Q: What is the starting design, and how does it sit on its target?

A: The target is an acyl-CoA-binding protein homolog from Opiinae wasps: MSLDQDFLKAAESVRNLAKRLLEVDALEFYALYKQATFGDINIERSSAKDHPAKAKWDQWNKKKGMSKDDAKKAYISFVNSTLPKYK

The binder is a nanobody, numbered sequentially along its chain: QVQLQESGGGLVQAGGSLRLSCTASGRTSNIQGMGWFRQAPGKEREFVATVSWSGGSTDYADSVKGRFTISRDNAKNTVYLQMNSLKPEDTAVYYCAARDYRGIFRASLADYWGQGTQVTVSS

Modelled complex:
């Protein structure tokens, strides 16, 4: 299975956890997904108008410099380390 | 860059039905899912339902399971919320939301929001 297929499968596997995830874990999944698909954040922090939007911006910005492929690998690794916490 | 437009809200008696729709326009090619949240006066915005573009899978809040059905029009970037057996506690502003990532769908992470449509259920 290709890296892209593994990444997309990993992203789907956390869907059932959406109601139970701690916000810190949910933000990390969000940021790694955005880095994996869009690369470095390309919007200004000032365009984030409320606290949730600023938190998303800040978490994605922490991934700056990570390649899309490395972000996919990091996402898959984070799913594997995180799913057991919520079984 | 993405605009969401809701329609279909209104006043209905308890036990009745309404169908909400939400259409996405703009740069919609990256949308990975859409759904609905609702907010009653004095309460926090709560999740109602979502449908994912990948596989068409759906999820619902426990309070609406069996009564509400979310569906998607594959050709139009449009989702529908069929609301049956409505109760006064369903009274709220219903917001359409969209995300351009897979998996998790919660209010703090939604990428795009509609303006809301009022649903009022009288006893």
């Amino acid at each position: 299975m290709s890296l892209d297929q593994d990444f997309l499968k990993a992203a789907e596997s956390v869907r059932n956890l959406a109601k139970r995830l701690l916000e810190v874990d949910a933000l990390e999944f969000y940021a790694l997904y955005k880095q994996a698909t869009f690369g470095d954040i390309n919007i200004e922090r000032s365009s984030a108008k409320d606290h949730p939007a600023k938190a998303k911006w800040d978490q994605w910005n922490k991934k700056k410099g990570m390649s899309k492929d490395d972000a996919k690998k990091a996402y898959i690794s984070f799913v594997n380390s995180t799913l057991p916490k919520y079984k | 860059q993405v605009q969401l437009q809701e329609s279909g809200g209104g006043l209905v008696q308890a036990g009745g039905s309404l169908r909400l729709s939400c259409t996405a326009s703009g740069r919609t090619s990256n949308i990975q899912g859409m759904g609905w949240f609702r907010q009653a006066p004095g309460k926090e915005r709560e999740f109602v339902a979502t449908v994912s573009w990948s596989g068409g899978s759906t999820d619902y809040a426990d309070s609406v399971k069996g009564r509400f059905t979310i569906s998607r029009d594959n050709a139009k970037n449009t989702v529908y919320l069929q609301m049956n057996s409505l109760k006064p506690e369903d009274t709220a502003v219903y917001y359409c939301a969209a995300r351009d990532y897979r998996g998790i769908f919660r209010a703090s992470l939604a990428d795009y929001w509609g303006q809301g449509t009022q649903v009022t259920v009288s006893s």

Every structure and binding effect described here is computed rather than measured. The binder lies against the target's helices, mostly through its CDR3 loop. There, Ile104 rests on a hydrophobic patch and Tyr101 and Leu109 lean on target aromatic rings. Arg102 and Arg106 pair with target Glu12 and Glu23, while Asp100 and Asp111 both pair with target Lys34. Each new design mutates the parent, the best binder predicted so far.

Q: What happens with lysine in place of Ile104 and tyrosine in place of Asp111?

A: This design is expected to be a much weaker binder, and it has no reliable pose. In the parent, Ile104 covers target Val14, Ala18, Leu21, Ala26 and Phe29, and Asp111 bonds to target Tyr30 and Lys34. Putting a charge on the greasy patch and removing one from a salt bridge could both be costly, but their effects cannot be separated here.

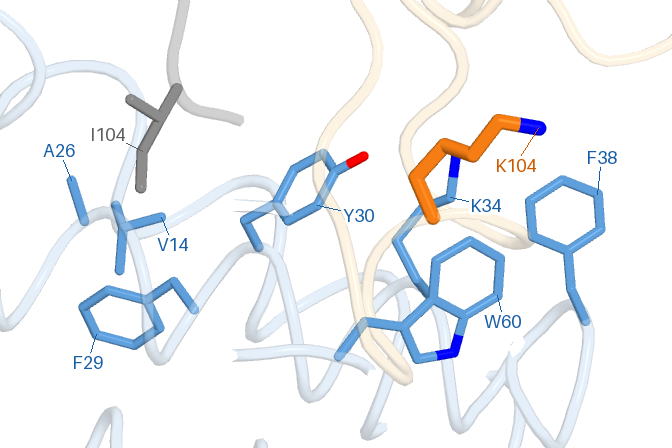
Lysine at 104, laid onto the parent's pose near target Val14, Ala26 and Phe29, with the old side chain gray, the new one orange and target residues blue. Only one of the repeated predictions is pictured each time, with dashes for its possible hydrogen bonds; a bond that most other predictions lack is treated as absent in the text.

Q: And phenylalanine in place of Arg102?

A: The modelled interaction gets weaker. Arginine lies along target Leu8 and Tyr33 and forms a salt bridge with Glu12. The ring touches target Ala11, Glu12, Arg15 and Tyr33, but the new packing apparently cannot make up for losing Leu8 and the charge pair.

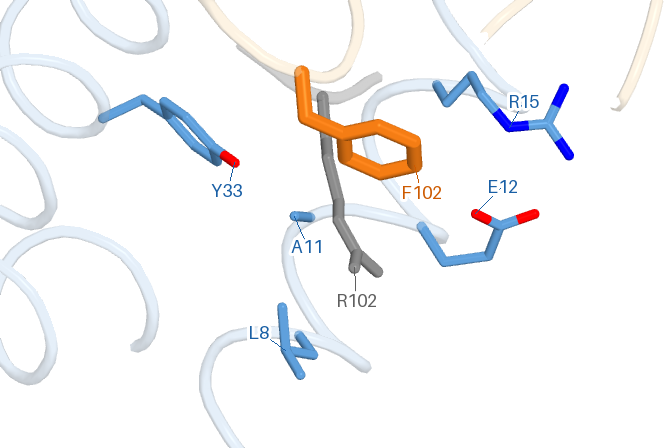
Phenylalanine at 102 among target Leu8, Ala11, Glu12, Arg15 and Tyr33.

Q: What about glutamate in place of both Gln32 and Asp100?

A: The result is expected to be a stronger binder, and it becomes the parent. Position 32, in CDR1, only grazes target Tyr33 either way. Glu100 keeps aspartate's salt bridge to target Lys34 and its contact with Phe38, while binder Ser57 loses a hydrogen bond to target Arg15. These contacts do not explain the gain.

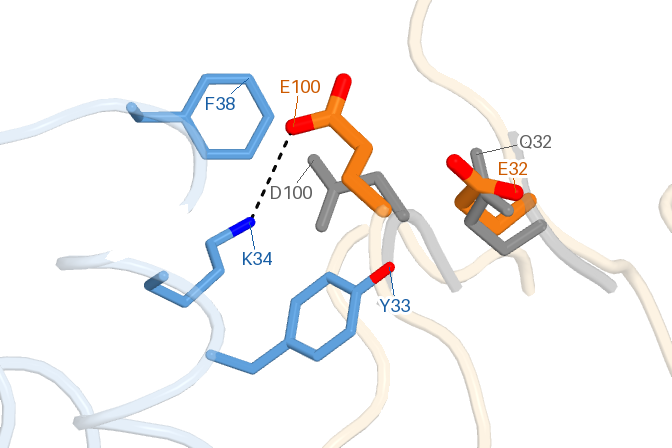
Glutamates at 32 and 100 with target Tyr33, Lys34 and Phe38.

Q: What if aspartate goes back in place of Glu100, with Glu32 kept?

A: The modelled interaction weakens, so Glu100 stays. Both acids reach target Lys34 and Phe38, yet this single mutation shows that the choice between them matters. Glutamate's extra methylene may let it meet the lysine with less strain.

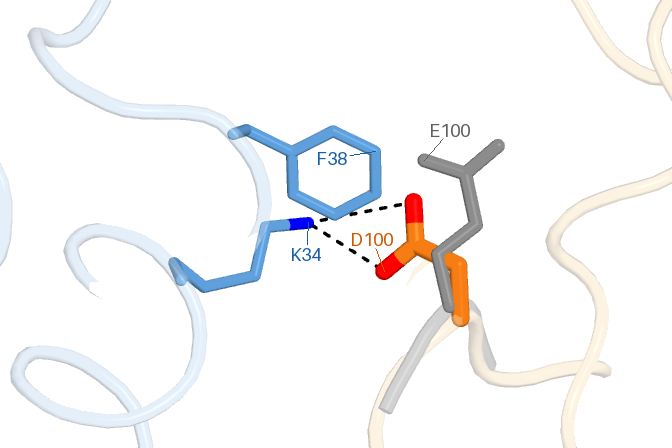
Aspartate at 100 beside target Lys34 and Phe38.

Q: How does serine in place of Ile104 fare?

A: A weaker binder is expected. Serine touches target Ala18 and hydrogen-bonds to its backbone, but gives up Val14, Leu21 and Phe29. Binder Glu32 and Ser54 gain hydrogen bonds elsewhere, yet these do not seem to repay leaving the hydrophobic patch uncovered.

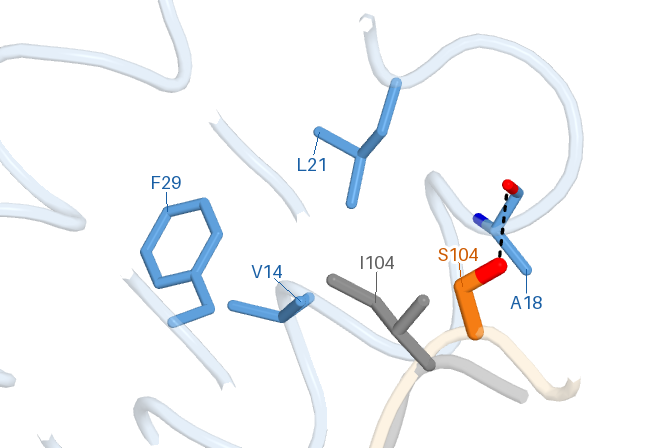
Serine at 104 with target Val14, Ala18, Leu21 and Phe29.

Q: And lysine in place of Ile104, on its own?

A: The modelled interaction is weaker here too. Lysine leaves isoleucine's patch and merely brushes target Arg15 and Leu17, and binder Arg106 loses its hydrogen bond to the backbone of target Ala18. A charged tip that needs water is probably a poor match for this nonpolar surface.

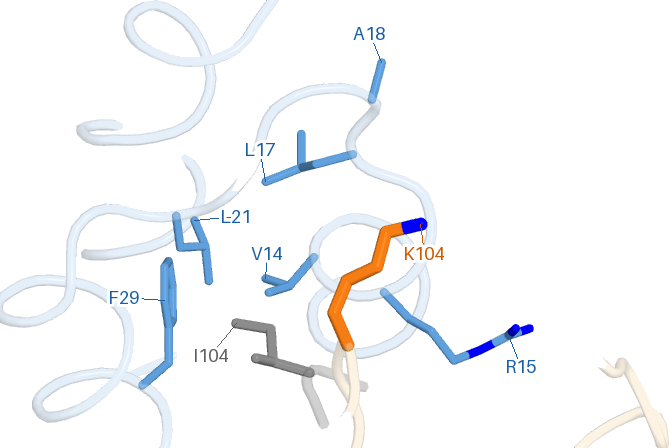
Lysine at 104 with target Val14, Arg15, Leu17, Ala18, Leu21 and Phe29.

Q: What does valine in place of Ser108 do?

A: It is expected to make a far weaker binder, and no dependable pose emerges. In the parent, this CDR3 serine hydrogen-bonds to target Glu23. Valine has no hydroxyl to offer the carboxylate, and its branched side chain may also crowd the site.

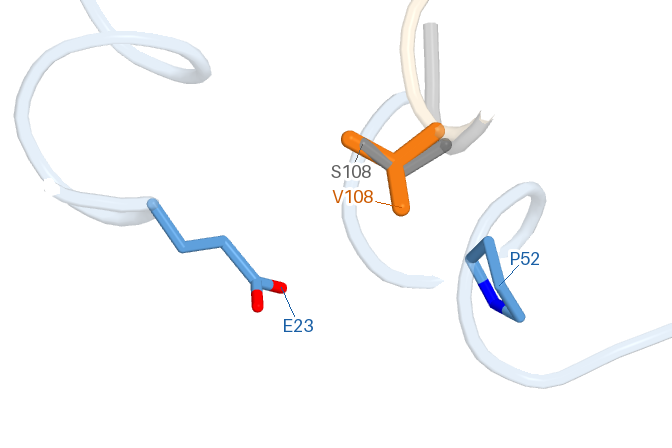
Valine at 108 near target Glu23 and Pro52.

Q: What about glutamate in place of Ser57?

A: The modelled interaction is about the same, and the parent is kept. This CDR2 position scarcely reaches target Arg15 with either side chain. An acid near an arginine could form a salt bridge, but none appears.

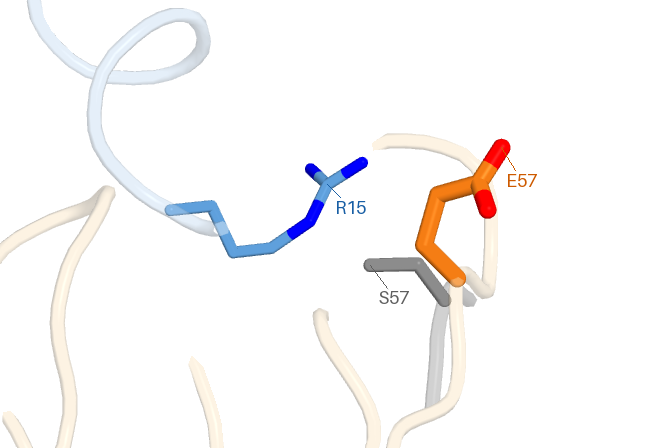
Glutamate at 57 near target Arg15.

Q: And isoleucine in place of Tyr101?

A: The modelled interaction gets stronger, and this design is the new parent. Isoleucine keeps tyrosine's contacts with target Tyr30 and Tyr33 and adds Lys34. Next door, binder Arg102 gains a contact with target Ala11 and a backbone hydrogen bond to Tyr33. A compact aliphatic group may nestle between the rings and the lysine's carbon chain better than another ring does.

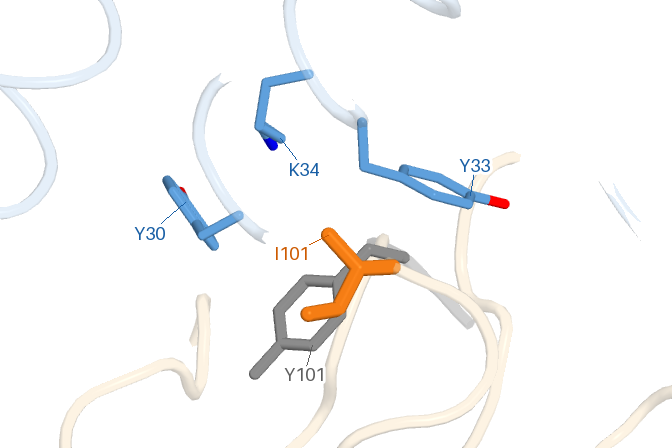
Isoleucine at 101 against target Tyr30, Tyr33 and Lys34.

Q: What happens with methionine in place of Ile104?

A: This is expected to be a much weaker binder, with no trustworthy pose from which to read contacts. Methionine is hydrophobic too, but longer, unbranched and more flexible. The patch around target Val14, Ala18, Leu21 and Phe29 therefore seems to need isoleucine's shape as well as its greasiness.

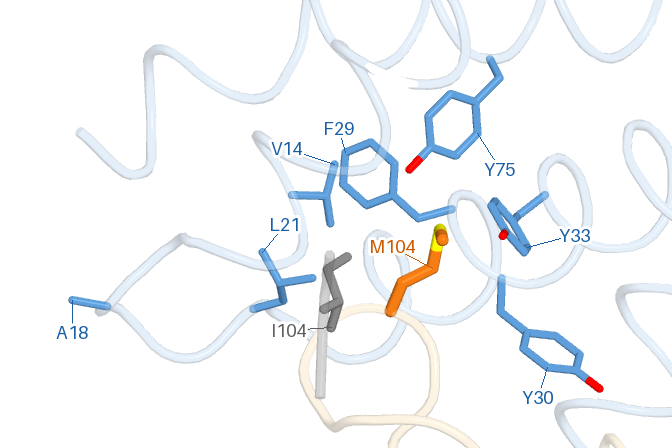
Methionine at 104 with target residues including Val14, Ala18, Leu21 and Phe29.

Q: How about aspartate in place of Glu100 together with methionine in place of Ala110?

A: The modelled interaction gets weaker. Position 100 still meets target Lys34 and Phe38, and methionine keeps alanine's backbone hydrogen bond to target Lys56 without adding a contact. Binder Arg102 loses its backbone bond to target Tyr33. Aspartate was already unfavorable alone, so methionine's share is unclear.

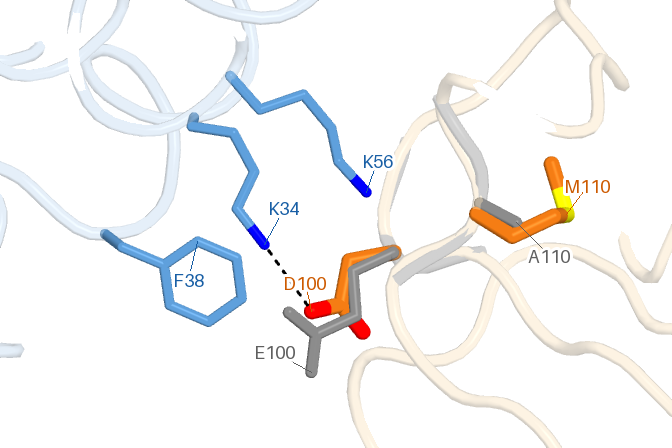
Aspartate at 100 and methionine at 110 with target Lys34, Phe38 and Lys56.

Q: What does serine in place of Arg99 do?

A: It is expected to give a stronger binder, and it is carried forward. Neither side chain at this CDR3 position has a lasting contact with the target. Elsewhere, binder Asp59 gains a salt bridge to target Lys19, and binder Tyr60 a backbone hydrogen bond to the same lysine. Arg102 recovers its salt bridge to target Glu12, absent in the parent, while losing the backbone bond to Tyr33. The effect is presumably indirect, with a smaller residue letting the loop settle differently.

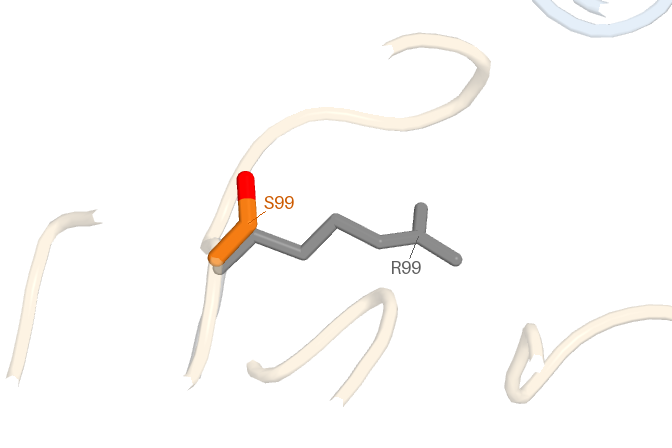
Serine at 99, with no target residue close enough to be drawn.

Q: And glycine in place of Ser52, with aspartate in place of Gly103?

A: The modelled interaction becomes far weaker. Position 52, in CDR2, only skims target Arg15 before and after. Gly103 sits lightly against target Ala11, Val14, Arg15 and Ala18, whereas aspartate presses on Val14. Neighboring Arg102 gains a backbone bond to target Arg15 but loses Ala11 and Glu12, salt bridge included. An acid in this tight, partly nonpolar spot may displace the loop, though neither mutation is tested alone.

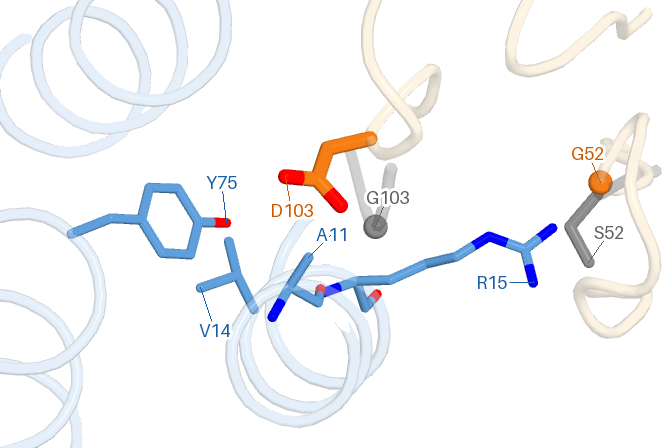
Glycine at 52 and aspartate at 103 with target Ala11, Val14, Arg15 and Tyr75.

Q: What about glutamate in place of Arg102?

A: A much weaker binder is expected. Glutamate keeps target Tyr33 and finds a salt bridge with Arg15, and binder Asp111 gains one with target Lys56. However, arginine's contacts with target Leu8, Ala11 and Glu12 all vanish. The reversed charge is probably unwelcome near Glu12, and new salt bridges do not compensate.

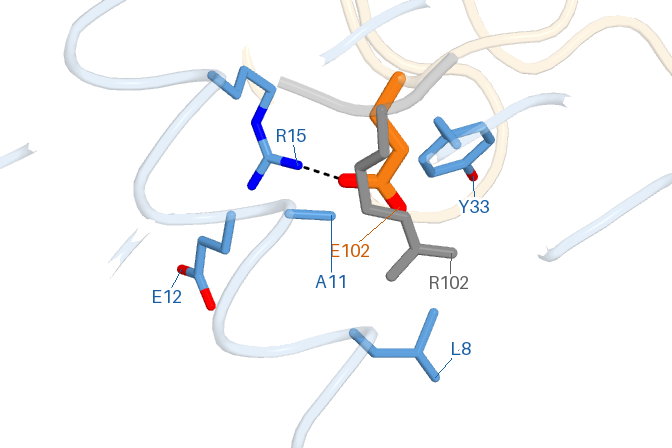
Glutamate at 102 among target Leu8, Ala11, Glu12, Arg15 and Tyr33.

Q: How does aspartate in place of Asn30 fare alongside tyrosine in place of Arg102?

A: The modelled interaction weakens sharply. Position 30, in CDR1, stays against target Phe38. Tyrosine touches target Ala11, Arg15 and Tyr33, but misses Leu8 and trades the Glu12 salt bridge for a hydrogen bond. Binder Phe105 moves onto target Arg15 and Ala18, while Ile104 comes off Val14, Leu21 and Phe29. That rearrangement plausibly explains the loss, though it cannot be assigned to either mutation alone.

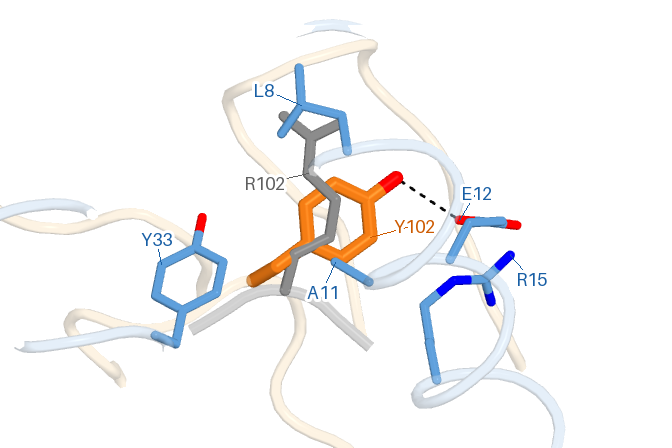
Tyrosine at 102 among target Leu8, Ala11, Glu12, Arg15 and Tyr33.

Q: And lysine in place of Arg102?

A: This design is expected to be a weaker binder. Lysine retains the positive charge and touches target Ala11 and Tyr33, but loses Leu8 and Glu12. Charge alone seems insufficient, and arginine's longer reach and broad guanidinium group may be what let it pack and pair at once.

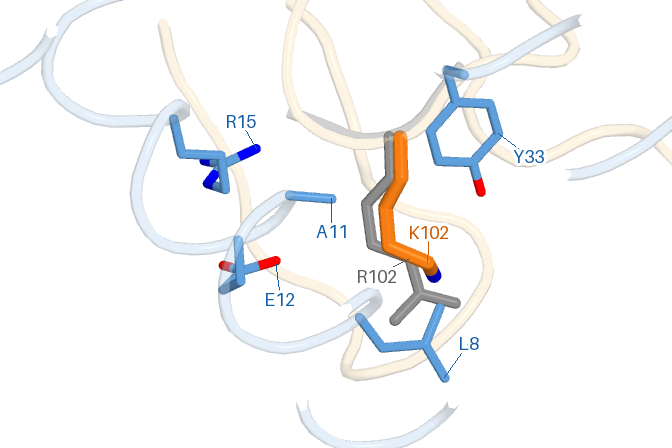
Lysine at 102 among target Leu8, Ala11, Glu12, Arg15 and Tyr33.

Q: What happens with asparagine in place of Ser52?

A: The modelled interaction gets weaker. Serine hardly meets target Arg15, whereas asparagine lies against it and forms a hydrogen bond. The contacts look richer, so they leave this outcome unexplained.

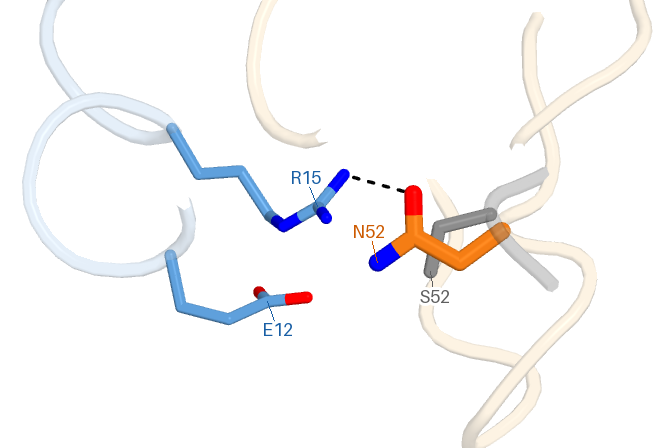
Asparagine at 52 near target Glu12 and Arg15.

Q: Which design comes out best overall?

A: The one carrying Glu32, Ser99, Glu100 and Ile101. It is expected to be a much stronger binder than the starting design, and its interface is predicted with confidence.

Its sequence is: QVQLQESGGGLVQAGGSLRLSCTASGRTSNIEGMGWFRQAPGKEREFVATVSWSGGSTDYADSVKGRFTISRDNAKNTVYLQMNSLKPEDTAVYYCAASEIRGIFRASLADYWGQGTQVTVSS

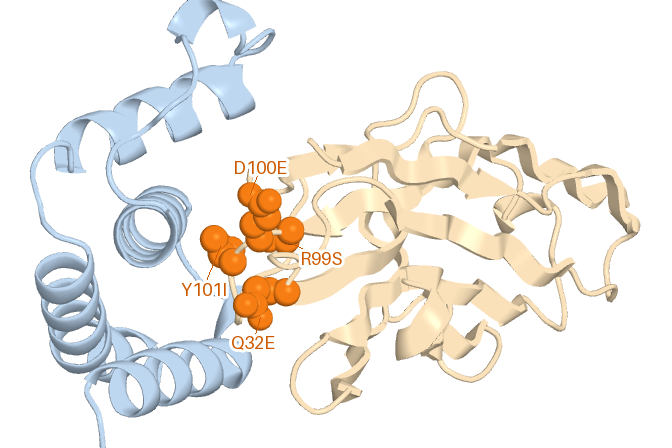
The whole final complex, with the target pale blue, the binder pale orange and the side chains that differ from the start as orange spheres.

Q: What does this target want from a binder?

A: The predictions favor a closely fitted CDR3. They prefer isoleucine at 104 for the target's Val14, Ala18, Leu21 and Phe29 patch, and isoleucine over tyrosine at 101 against target Tyr30, Tyr33 and Lys34. They favor arginine at 102 to span target Leu8, Glu12 and Tyr33, glutamate over aspartate at 100 for target Lys34, and serine's small hydroxyl at 108 for target Glu23. Just off the interface, serine does better than arginine at 99.

Binder Arg106, Leu109 and Asp111 also hold the modelled interface, as does Asp59 opposite target Lys19, though none is mutated alone. Glu32 hydrogen-bonds to target Tyr33 in the final model, but its own contribution is unknown.

The predictions argue against polar, charged or long flexible residues at 104, rings, an acid or even lysine at 102, valine at 108 and asparagine at 52, and they suggest caution with an acid at 103. An added hydrogen bond or salt bridge is not expected to help when it costs the loop its existing fit.